A nanobody against the helical face of SKIP19

The nanobody covered a largely helical surface of SKIP19, an F-box protein from Arabidopsis thaliana, where lysines and arginines flanked a small hydrophobic patch. All structures, and all verdicts on whether an edit altered binding, were computed rather than measured.

Target sequence: MASSSSPPAAMEVGESTNWTELPPELTSAILHRLGAIEILENAQKVCRSWRRVCKDPSMWRKIDMHNLGDLDDMDYNLEIMCRHAVDRSQGGLVDIGIWYFGTVDLLNYIAHRSSNLRSLRLIRCSQITDDGFVEAVVKLPLEELELSYCSFSVESLRVVGQCCLNMKTLKLNKHPQKENDDDALAIAETMPKLRHLQLCGNGLSDTGLNAILDNCSNLEHLDLRRCFNVNLVGDLQKRCFESVKVVRHPNDSIHDIDIGSSEDEDPYDFSDIDLMSGDDDFEGYYDFSGASDFSDYDQFDF

Starting nanobody, numbered sequentially along the chain: QVQLQESGGGLVQAGGSLRLSCAASGRDFDYYAMGWYRQAPGKEREFVATISSGGSTYYADSVKGRFTISRDNAKNTVYLQMNSLKPEDTAVYYCAADWDSSYEDYDYWGQGTQVTVSS

Computed backbone of the complex, before any changes:
């Protein structure tokens, strides 16, 4: 299936194609590749056949609100658009991703209407308080959680682990942090069912890593890129290879992590912060990096 | 909870006027298209008028020149001014809203308000 918003180029080779006459199943397959913005602003206007597919609740089981973070330059309000997309799911939403514009009120809106939500991804959402996040999330049957460049406390993470008992995938992406095992210990204490753990830029040490390995016996994928306080050699390296199918090392390339390349003007989101540059790299930091389309990732250098 | 609430319906003599209001709540509707539909007993719901988020209006031929749709975004409200009313205009009038008004399958609907035009 083509990844663009337009019909696949192969279908147009040497012929004129009337996209309004495609079988509904093919139309659905094409439109499922689009994000919510493209569907609401463009695809649903094309013809009645496309409109019917765009209105079907099955199209809204997964909502992708990816954007470039240029909220002031848009003719529409992404938070309001997101609420509209959630309404179209008619309670069937299972996966939602929100970049930049997430708020406590929006999370509560989602949580009250999406009792089967299994995957929540928040990227560069700086307006959500710890209390608001926790209150919304403890209501949800989450199996996957991403918090990329968001500034939530360890206590919030611990409560989530205590309440979301079937957590299988956790991504906590940050700009590289000063040594601190708090996240690792909270994960080890509360999320024994994890199969996939991504801690890009986490401050954990060998101690925190051992705690994770001790308690997360189902772990299949462990991503430690930019975890510069882990020395993955000797017995610890051997332990990781024996326990976990896929391990990414602290100095491995990050080209495949979605860190966003958009300019982010949050005062704590520095595209030029290099974690070799000074004390700010080691102080309790808010995660401010932008998110972008994830196919290659070049961390941090905002 | 999005809610659209119509008001202003009632009984009026042929040739008279009514002004319908639709108050939207639960969301800022500035970015939405808004419209009016009507349904007479035993008939399908039919289009009356629509106004885009940018203020562009469109009318059914049967009401053009007699009805005027307008919106007040500060009050989150859309209006339908109905002049030169005819017995054929008798129906329940529904307010509707959607992200896009290219088609009649709006996502949000009000409960309706009765308009009765007596001869």
């Amino acid at each position: 299936m083509a990844s663009s918003s337009s019909p696949p180029a192969a279908m147009e080779v040497g012929e004129s194609t009337n996209w309004t006459e495609l079988p509904p199943e093919l139309t659905s397959a094409i439109l499922h590749r689009l994000g919510a913005i493209e569907i609401l602003e463009n695809a649903q206007k094309v013809c009645r056949s496309w409109r019917r597919v765009c209105k079907d609740p099955s199209m809204w089981r997964k909502i992708d609100m990816h954007n470039l973070g240029d909220l002031d330059d848009m003719d529409y309000n992404l938070e309001i658009m997101c609420r509209h997309a959630v309404d179209r799911s008619q309670g069937g939403l299972v996966d939602i991703g929100i970049w930049y514009f997430g708020t406590v009120d929006l999370l509560n809106y989602i949580a009250h209407r999406s009792s089967n939500l299994r995957s929540l991804r928040l990227i560069r959402c700086s307006q959500i308080t710890d209390d608001g996040f926790v209150e919304a999330v403890v209501k949800l049957p989450l199996e996957e959680l991403e918090l990329s460049y968001c500034s939530f406390s360890v206590e919030s993470l611990r409560v989530v682990g205590q309440c979301c008992l079937n957590m299988k995938t956790l991504k906590l992406n940050k700009h590289p942090q000063k040594e601190n095992d708090d996240d690792a210990l909270a994960i080890a204490e509360t999320m024994p069912k994890l199969r996939h753990l991504q801690l890009c830029g986490n401050g954990l040490s060998d101690t925190g890593l051992n705690a994770i390995l001790d308690n997360c016996s189902n772990l299949e994928h462990l991503d430690l890129r930019r975890c510069f306080n882990v020395n993955l050699v000797g017995d610890l390296q051997k332990r990781c290879f024996e326990s976990v199918k896929v391990v990414r090392h602290p100095n491995d390339s990050i080209h495949d992590i979605d860190i966003g390349s958009s300019e982010d003007e949050d005062p704590y989101d520095f595209s030029d912060i290099d974690l070799m540059s000074g004390d700010d790299d080691f102080e309790g930091y808010y995660d401010f990096s932008g998110a972008s389309d994830f196919s290659d990732y070049d961390q941090f250098d905002f | 909870q999005v809610q659209l609430q119509e008001s202003g319906g009632g009984l009026v003599q042929a040739g008279g006027s009514l002004r319908l209001s639709c108050a939207a709540s639960g969301r800022d509707f500035d970015y939405y298209a808004m419209g009016w539909y009507r349904q007479a007993p035993g008939k399908e719901r039919e289009f009356v008028a629509t106004i885009s988020s940018g203020g562009s209006t469109y009318y059914a031929d049967s009401v053009k020149g007699r009805f005027t749709i307008s919106r007040d975004n500060a009050k989150n409200t859309v209006y339908l001014q109905m002049n030169s009313l005819k017995p054929e205009d008798t129906a329940v009038y529904y307010c509707a809203a959607d992200w896009d008004s290219s088609y009649e399958d709006y996502d949000y609907w009000g409960q309706g308000t009765q308009v009765t035009v007596s001869s």

In the binder's CDR3 loop, Trp99 lay against target Leu40, Ile80, Met81 and His84, while Asp98, Asp105 and Asp107 formed a network of salt bridges with target Arg51, Lys55 and Arg88. The CDR1 loop gathered around target Ile80, and its Arg27 paired with target Asp87. This design was the first running best.

The first trial, Asp28Glu, lengthened a CDR1 side chain that rested on target Ile80. Predicted binding was essentially unchanged, and the edit was not kept. Glutamate only grazed Ile80, suggesting that this contact mattered little.

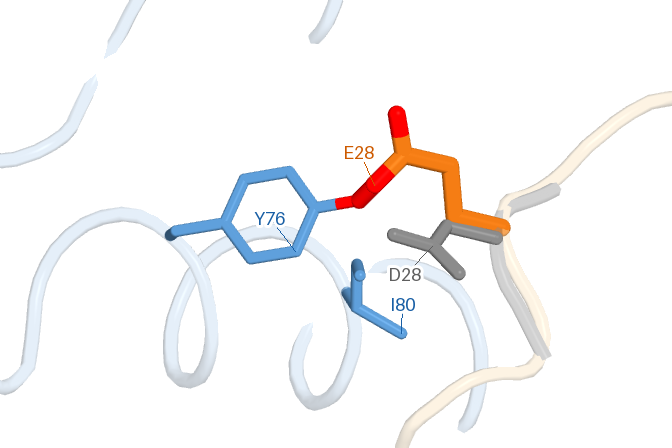
Asp28Glu near target Tyr76 and Ile80, with the old side chain gray, the new one orange and target residues blue. Each close-up shows one of several predicted models, with close polar atoms joined by dashes; only those that persist from model to model count as bonds in the text.

The second trial combined Glu104Tyr and Tyr106Phe in CDR3, where Glu104 paired with target Arg48 and Tyr106 brushed target Lys55. The pair was expected neither to help nor to hurt, and was set aside. Phe106 still brushed Lys55, while Tyr104 met target Pro7 and Pro8. These and other new contacts with the target's N-terminus may have offset the lost salt bridge.

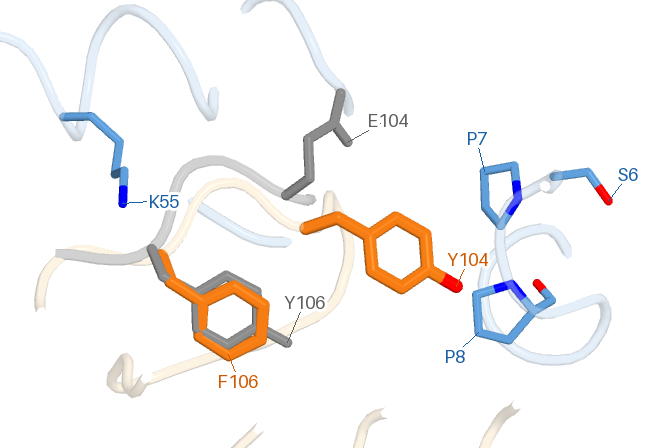
Glu104Tyr and Tyr106Phe near target Pro7, Pro8 and Lys55, with the old binder overlaid on the new pose.

Tyr32Leu next replaced a CDR1 residue that lay against target Ile80 and His84 and hydrogen-bonded to the histidine. The predicted loss was large, and tyrosine stayed. The binder could no longer be placed reliably, possibly because leucine offers neither a flat ring nor a hydroxyl.

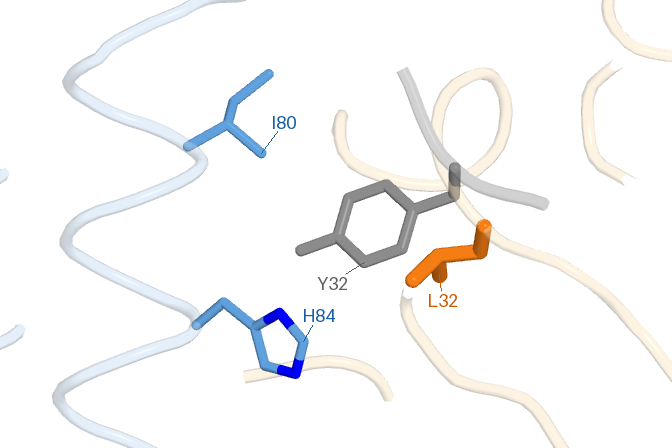
Tyr32Leu with target Ile80 and His84.

Ser53Arg altered a CDR2 residue with no lasting target contact. It was predicted to weaken binding and was dropped. The arginine formed a salt bridge with target Glu41, but binder Arg27 lost its contacts with target Ile80, Arg83 and Asp87. That disturbance in CDR1 may have outweighed the new pairing.

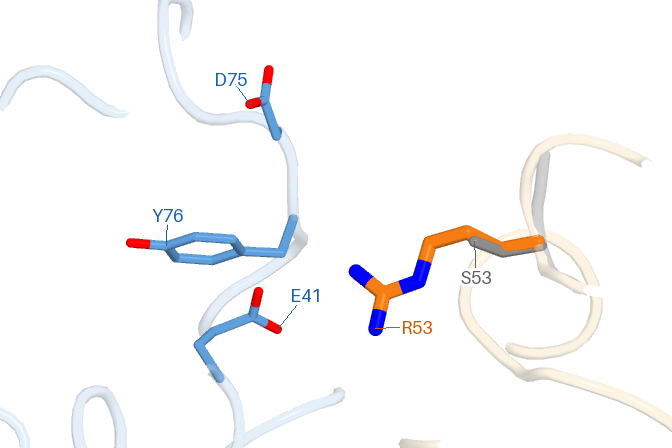
Ser53Arg near target Glu41, Asp75 and Tyr76.

The fifth trial joined Asp28Glu, at the contact with target Ile80, to Ser102Pro, where serine had only skimmed target Lys45. This design was more likely to bind, by the model, and became the running best. Pro102 settled against Lys45, and binder Ser101 gained a hydrogen bond to target Arg51. Since Asp28Glu alone had been neutral, proline was the likelier cause, perhaps stiffening the loop while covering the lysine's hydrocarbon stem.

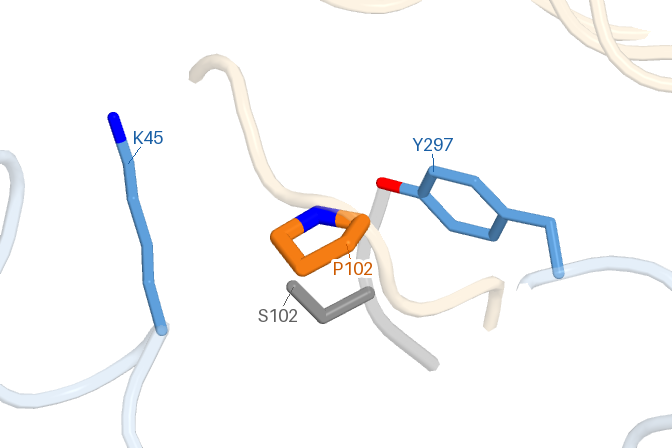
Ser102Pro near target Lys45 and Tyr297, with the old binder overlaid on the new pose.

Tyr58Asn and Pro102Ser then changed a CDR2 tyrosine with no stable partner and the proline on target Lys45. Together they were expected to hurt, and neither was kept. Asn58 found no partner, Ser102 hardly reached Lys45, and binder Ser101 lost its bond to target Arg51. This fitted a role for proline, although Tyr58Asn was not tested separately.

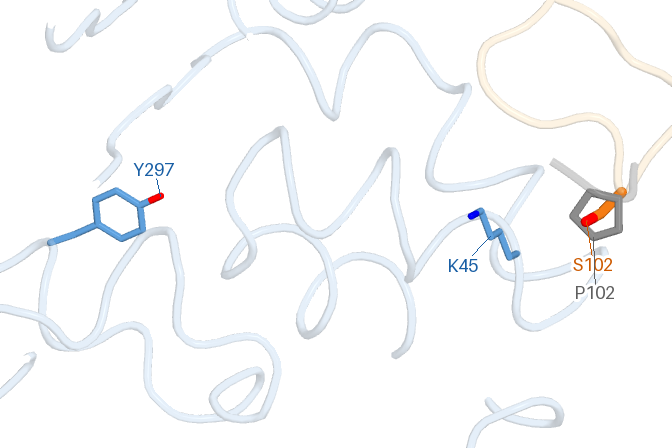
Pro102Ser near target Lys45 and Tyr297.

The seventh trial paired Pro102Ser, again at target Lys45, with Tyr31Trp, where tyrosine lay across target Tyr76, Asn77 and Ile80. A large predicted loss ruled the pair out. Tryptophan touched the same residues, but the binder shifted, and serine again made scant contact. The loss exceeded that of the preceding trial, hinting that the bulkier ring added to the cost of removing proline.

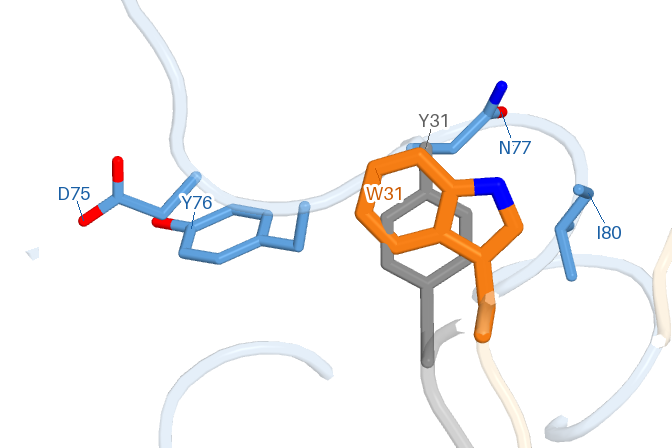
Tyr31Trp with target Asp75, Tyr76, Asn77 and Ile80.

Glu28Arg and Ser101Thr followed, changing the glutamate that grazed target Ile80 and the serine bonded to target Arg51. Predicted binding held level, so the running best stood. Threonine kept the hydrogen bond and also leaned on Arg51, while Arg28 remained peripheral. Binder Tyr31 traded target Tyr76 and Ile80 for the target's terminal Phe302, so gains and losses may have cancelled.

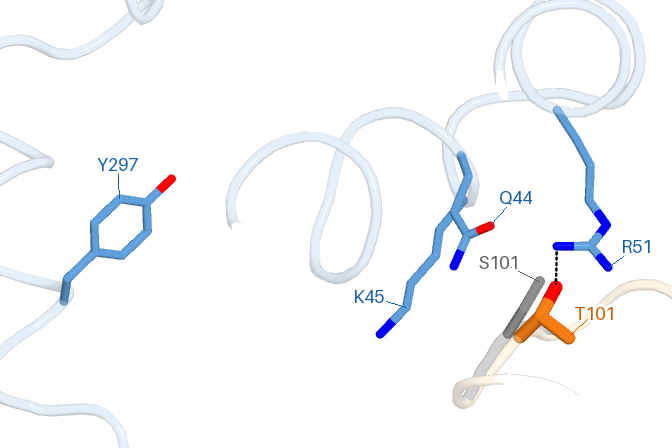
Ser101Thr near target Gln44, Lys45 and Arg51.

Tyr103Asp replaced a CDR3 ring nestled among target Lys45, Cys47, Arg48 and Arg51. The model made this design less likely to bind, and it was discarded. Aspartate paired with Arg48 and still touched Arg51, but binder Asp105 lost contacts with target Arg51 and Lys55. Even on this basic surface, an added negative charge apparently could not replace broad aromatic packing.

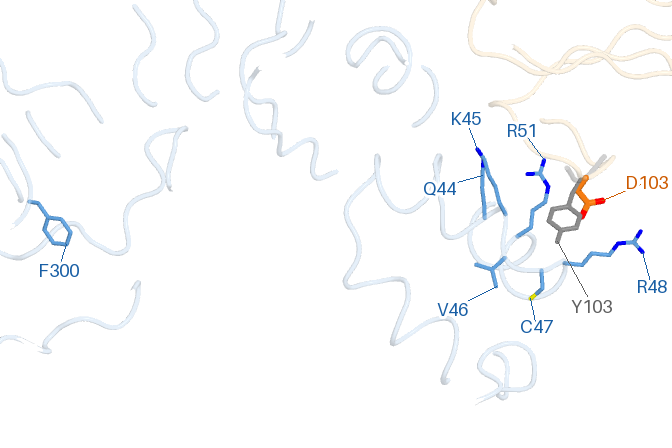
Tyr103Asp among target Lys45, Cys47, Arg48 and Arg51.

The tenth trial combined Ser53Arg and Glu104Tyr, at positions that both lacked a steady partner in the running best. A slight predicted gain carried both forward. Arg53 again paired with target Glu41, now at no cost to binder Arg27, while Tyr104 made no lasting contact. The bridge may have paid off in this altered background, but neither edit could be credited alone.

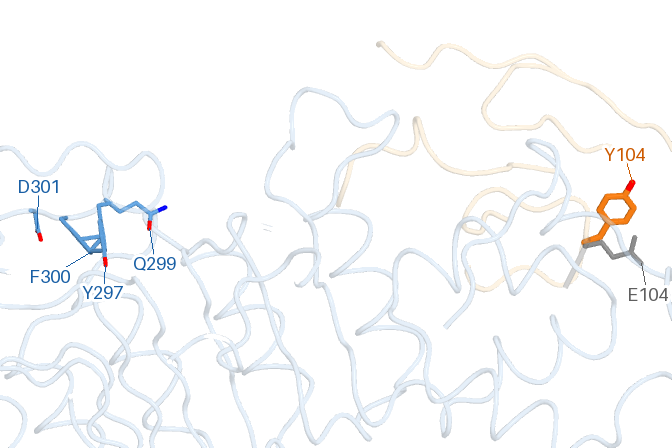
Glu104Tyr with target Tyr297, Gln299, Phe300 and Asp301.

Tyr58Asn, Pro102Ser and Tyr104Asp came next; of the old residues, only the proline engaged the target, at Lys45. The set was predicted to weaken binding and was rejected. Neither Asn58 nor Asp104 found a partner, Ser102 merely skimmed Lys45, and binder Asp98 lost its bridge to target Lys55. Removing proline was again a plausible cause.

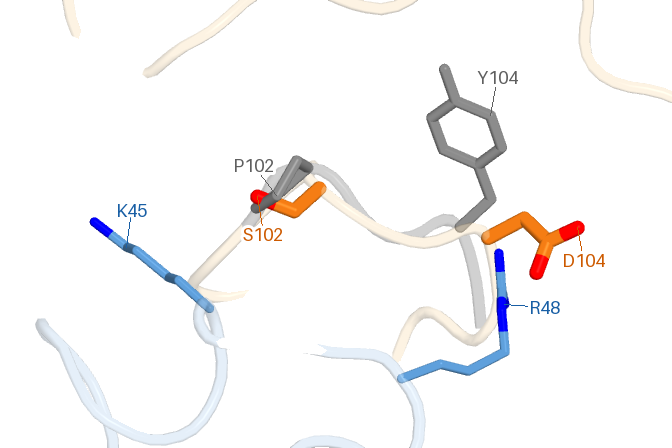
Pro102Ser and Tyr104Asp near target Lys45 and Arg48.

The twelfth trial changed the same two unengaged tyrosines and the proline on target Lys45, through Tyr58Asn, Pro102Ala and Tyr104Glu. The result was a predicted loss, leaving the running best in place. Glu104 paired with target Arg48, but alanine lost hold of Lys45, and binder Asp98 again parted from target Lys55. A methyl group seemed a poor substitute for the proline ring, though the other edits may have contributed.

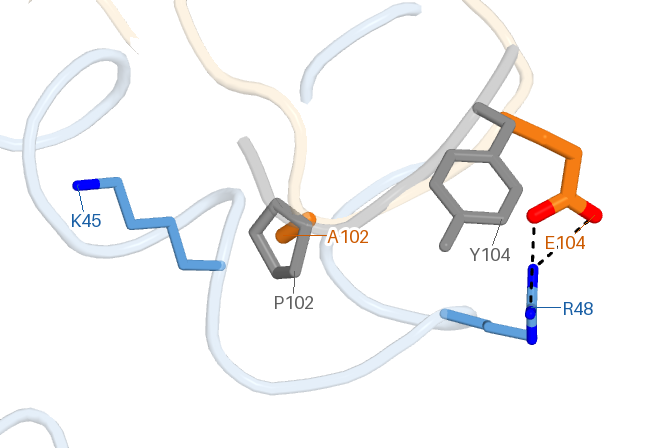
Pro102Ala and Tyr104Glu near target Lys45 and Arg48.

Gly26Glu, Asp30Lys and Tyr106Phe altered two CDR1 residues without stable contacts and the tyrosine that brushed target Lys55. No appreciable change was predicted, and the set was not adopted. Glu26 paired with target Arg83 and rested on target Tyr109, while Lys30 stayed free and Phe106 stayed marginal. The contacts did not explain why no gain followed.

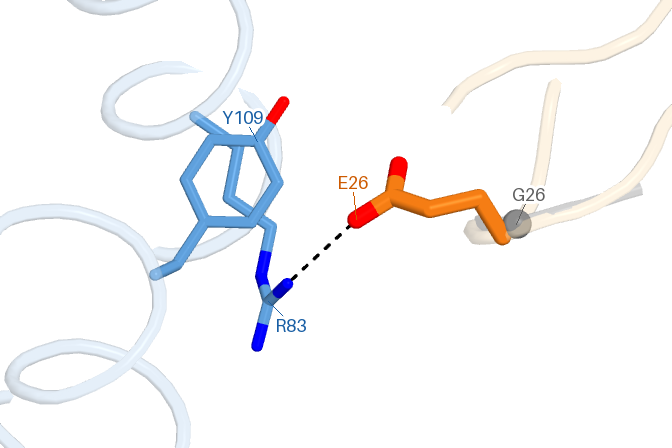
Gly26Glu with target Arg83 and Tyr109.

The fourteenth trial combined Gly26Glu, Ala33Thr and Ser101Thr. The glycine and alanine had no lasting contacts, and the serine now only grazed target Gln44, Lys45 and Arg51. The edits were expected to help slightly, and all were kept. Glu26 again met target Arg83 and Tyr109, Thr101 pressed on Arg51 and hydrogen-bonded to it, and binder Asp100 gained a bridge to Lys45. Thr33 remained unengaged. Because Glu26 and Thr101 had each appeared in neutral sets, the benefit could be assigned only to the combination.

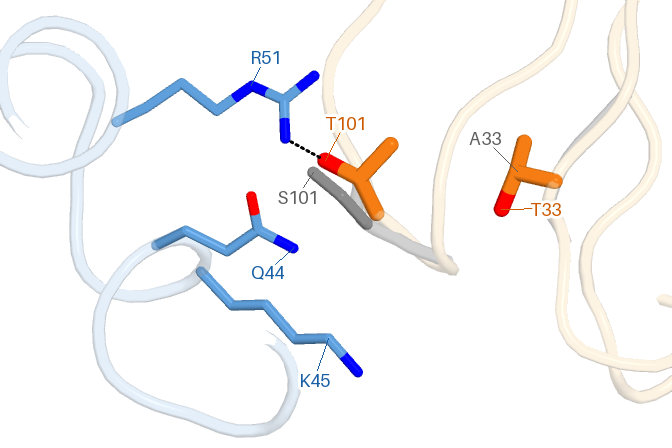
Ser101Thr and Ala33Thr with target Gln44, Lys45 and Arg51.

This design was the overall best, and by the model far more likely to bind than the start. It carried Gly26Glu, Asp28Glu, Ala33Thr, Ser53Arg, Ser101Thr, Ser102Pro and Glu104Tyr.

Final sequence: QVQLQESGGGLVQAGGSLRLSCAASEREFDYYTMGWYRQAPGKEREFVATISRGGSTYYADSVKGRFTISRDNAKNTVYLQMNSLKPEDTAVYYCAADWDTPYYDYDYWGQGTQVTVSS

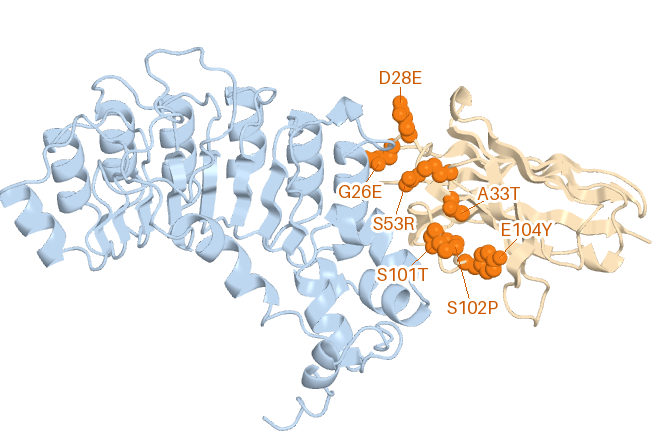
The final complex, with the target pale blue, the binder pale orange and side chains that differ from the start as orange spheres.

The predictions favored a binder with aromatic anchors surrounded by matched charges. Binder Tyr31, Tyr32 and Trp99 covered the patch around target Ile80 and His84, and binder Tyr103 spanned the target's basic stretch from Lys45 to Arg51. Binder Asp98, Asp105 and Asp107 met the target's positive charges, while binder Arg27 and Tyr108 held target Asp87, although these five, like Trp99, were never varied. The best-supported addition was a rigid proline at binder position 102, against target Lys45. Glutamate at 26, arginine at 53 and threonine at 101 were favored only slightly, and only in combinations. The predictions argued against replacing Tyr32 with leucine or Tyr103 with aspartate, against removing Pro102 and, less certainly, against enlarging Tyr31. They also disfavored new salt bridges that came at the expense of established packing.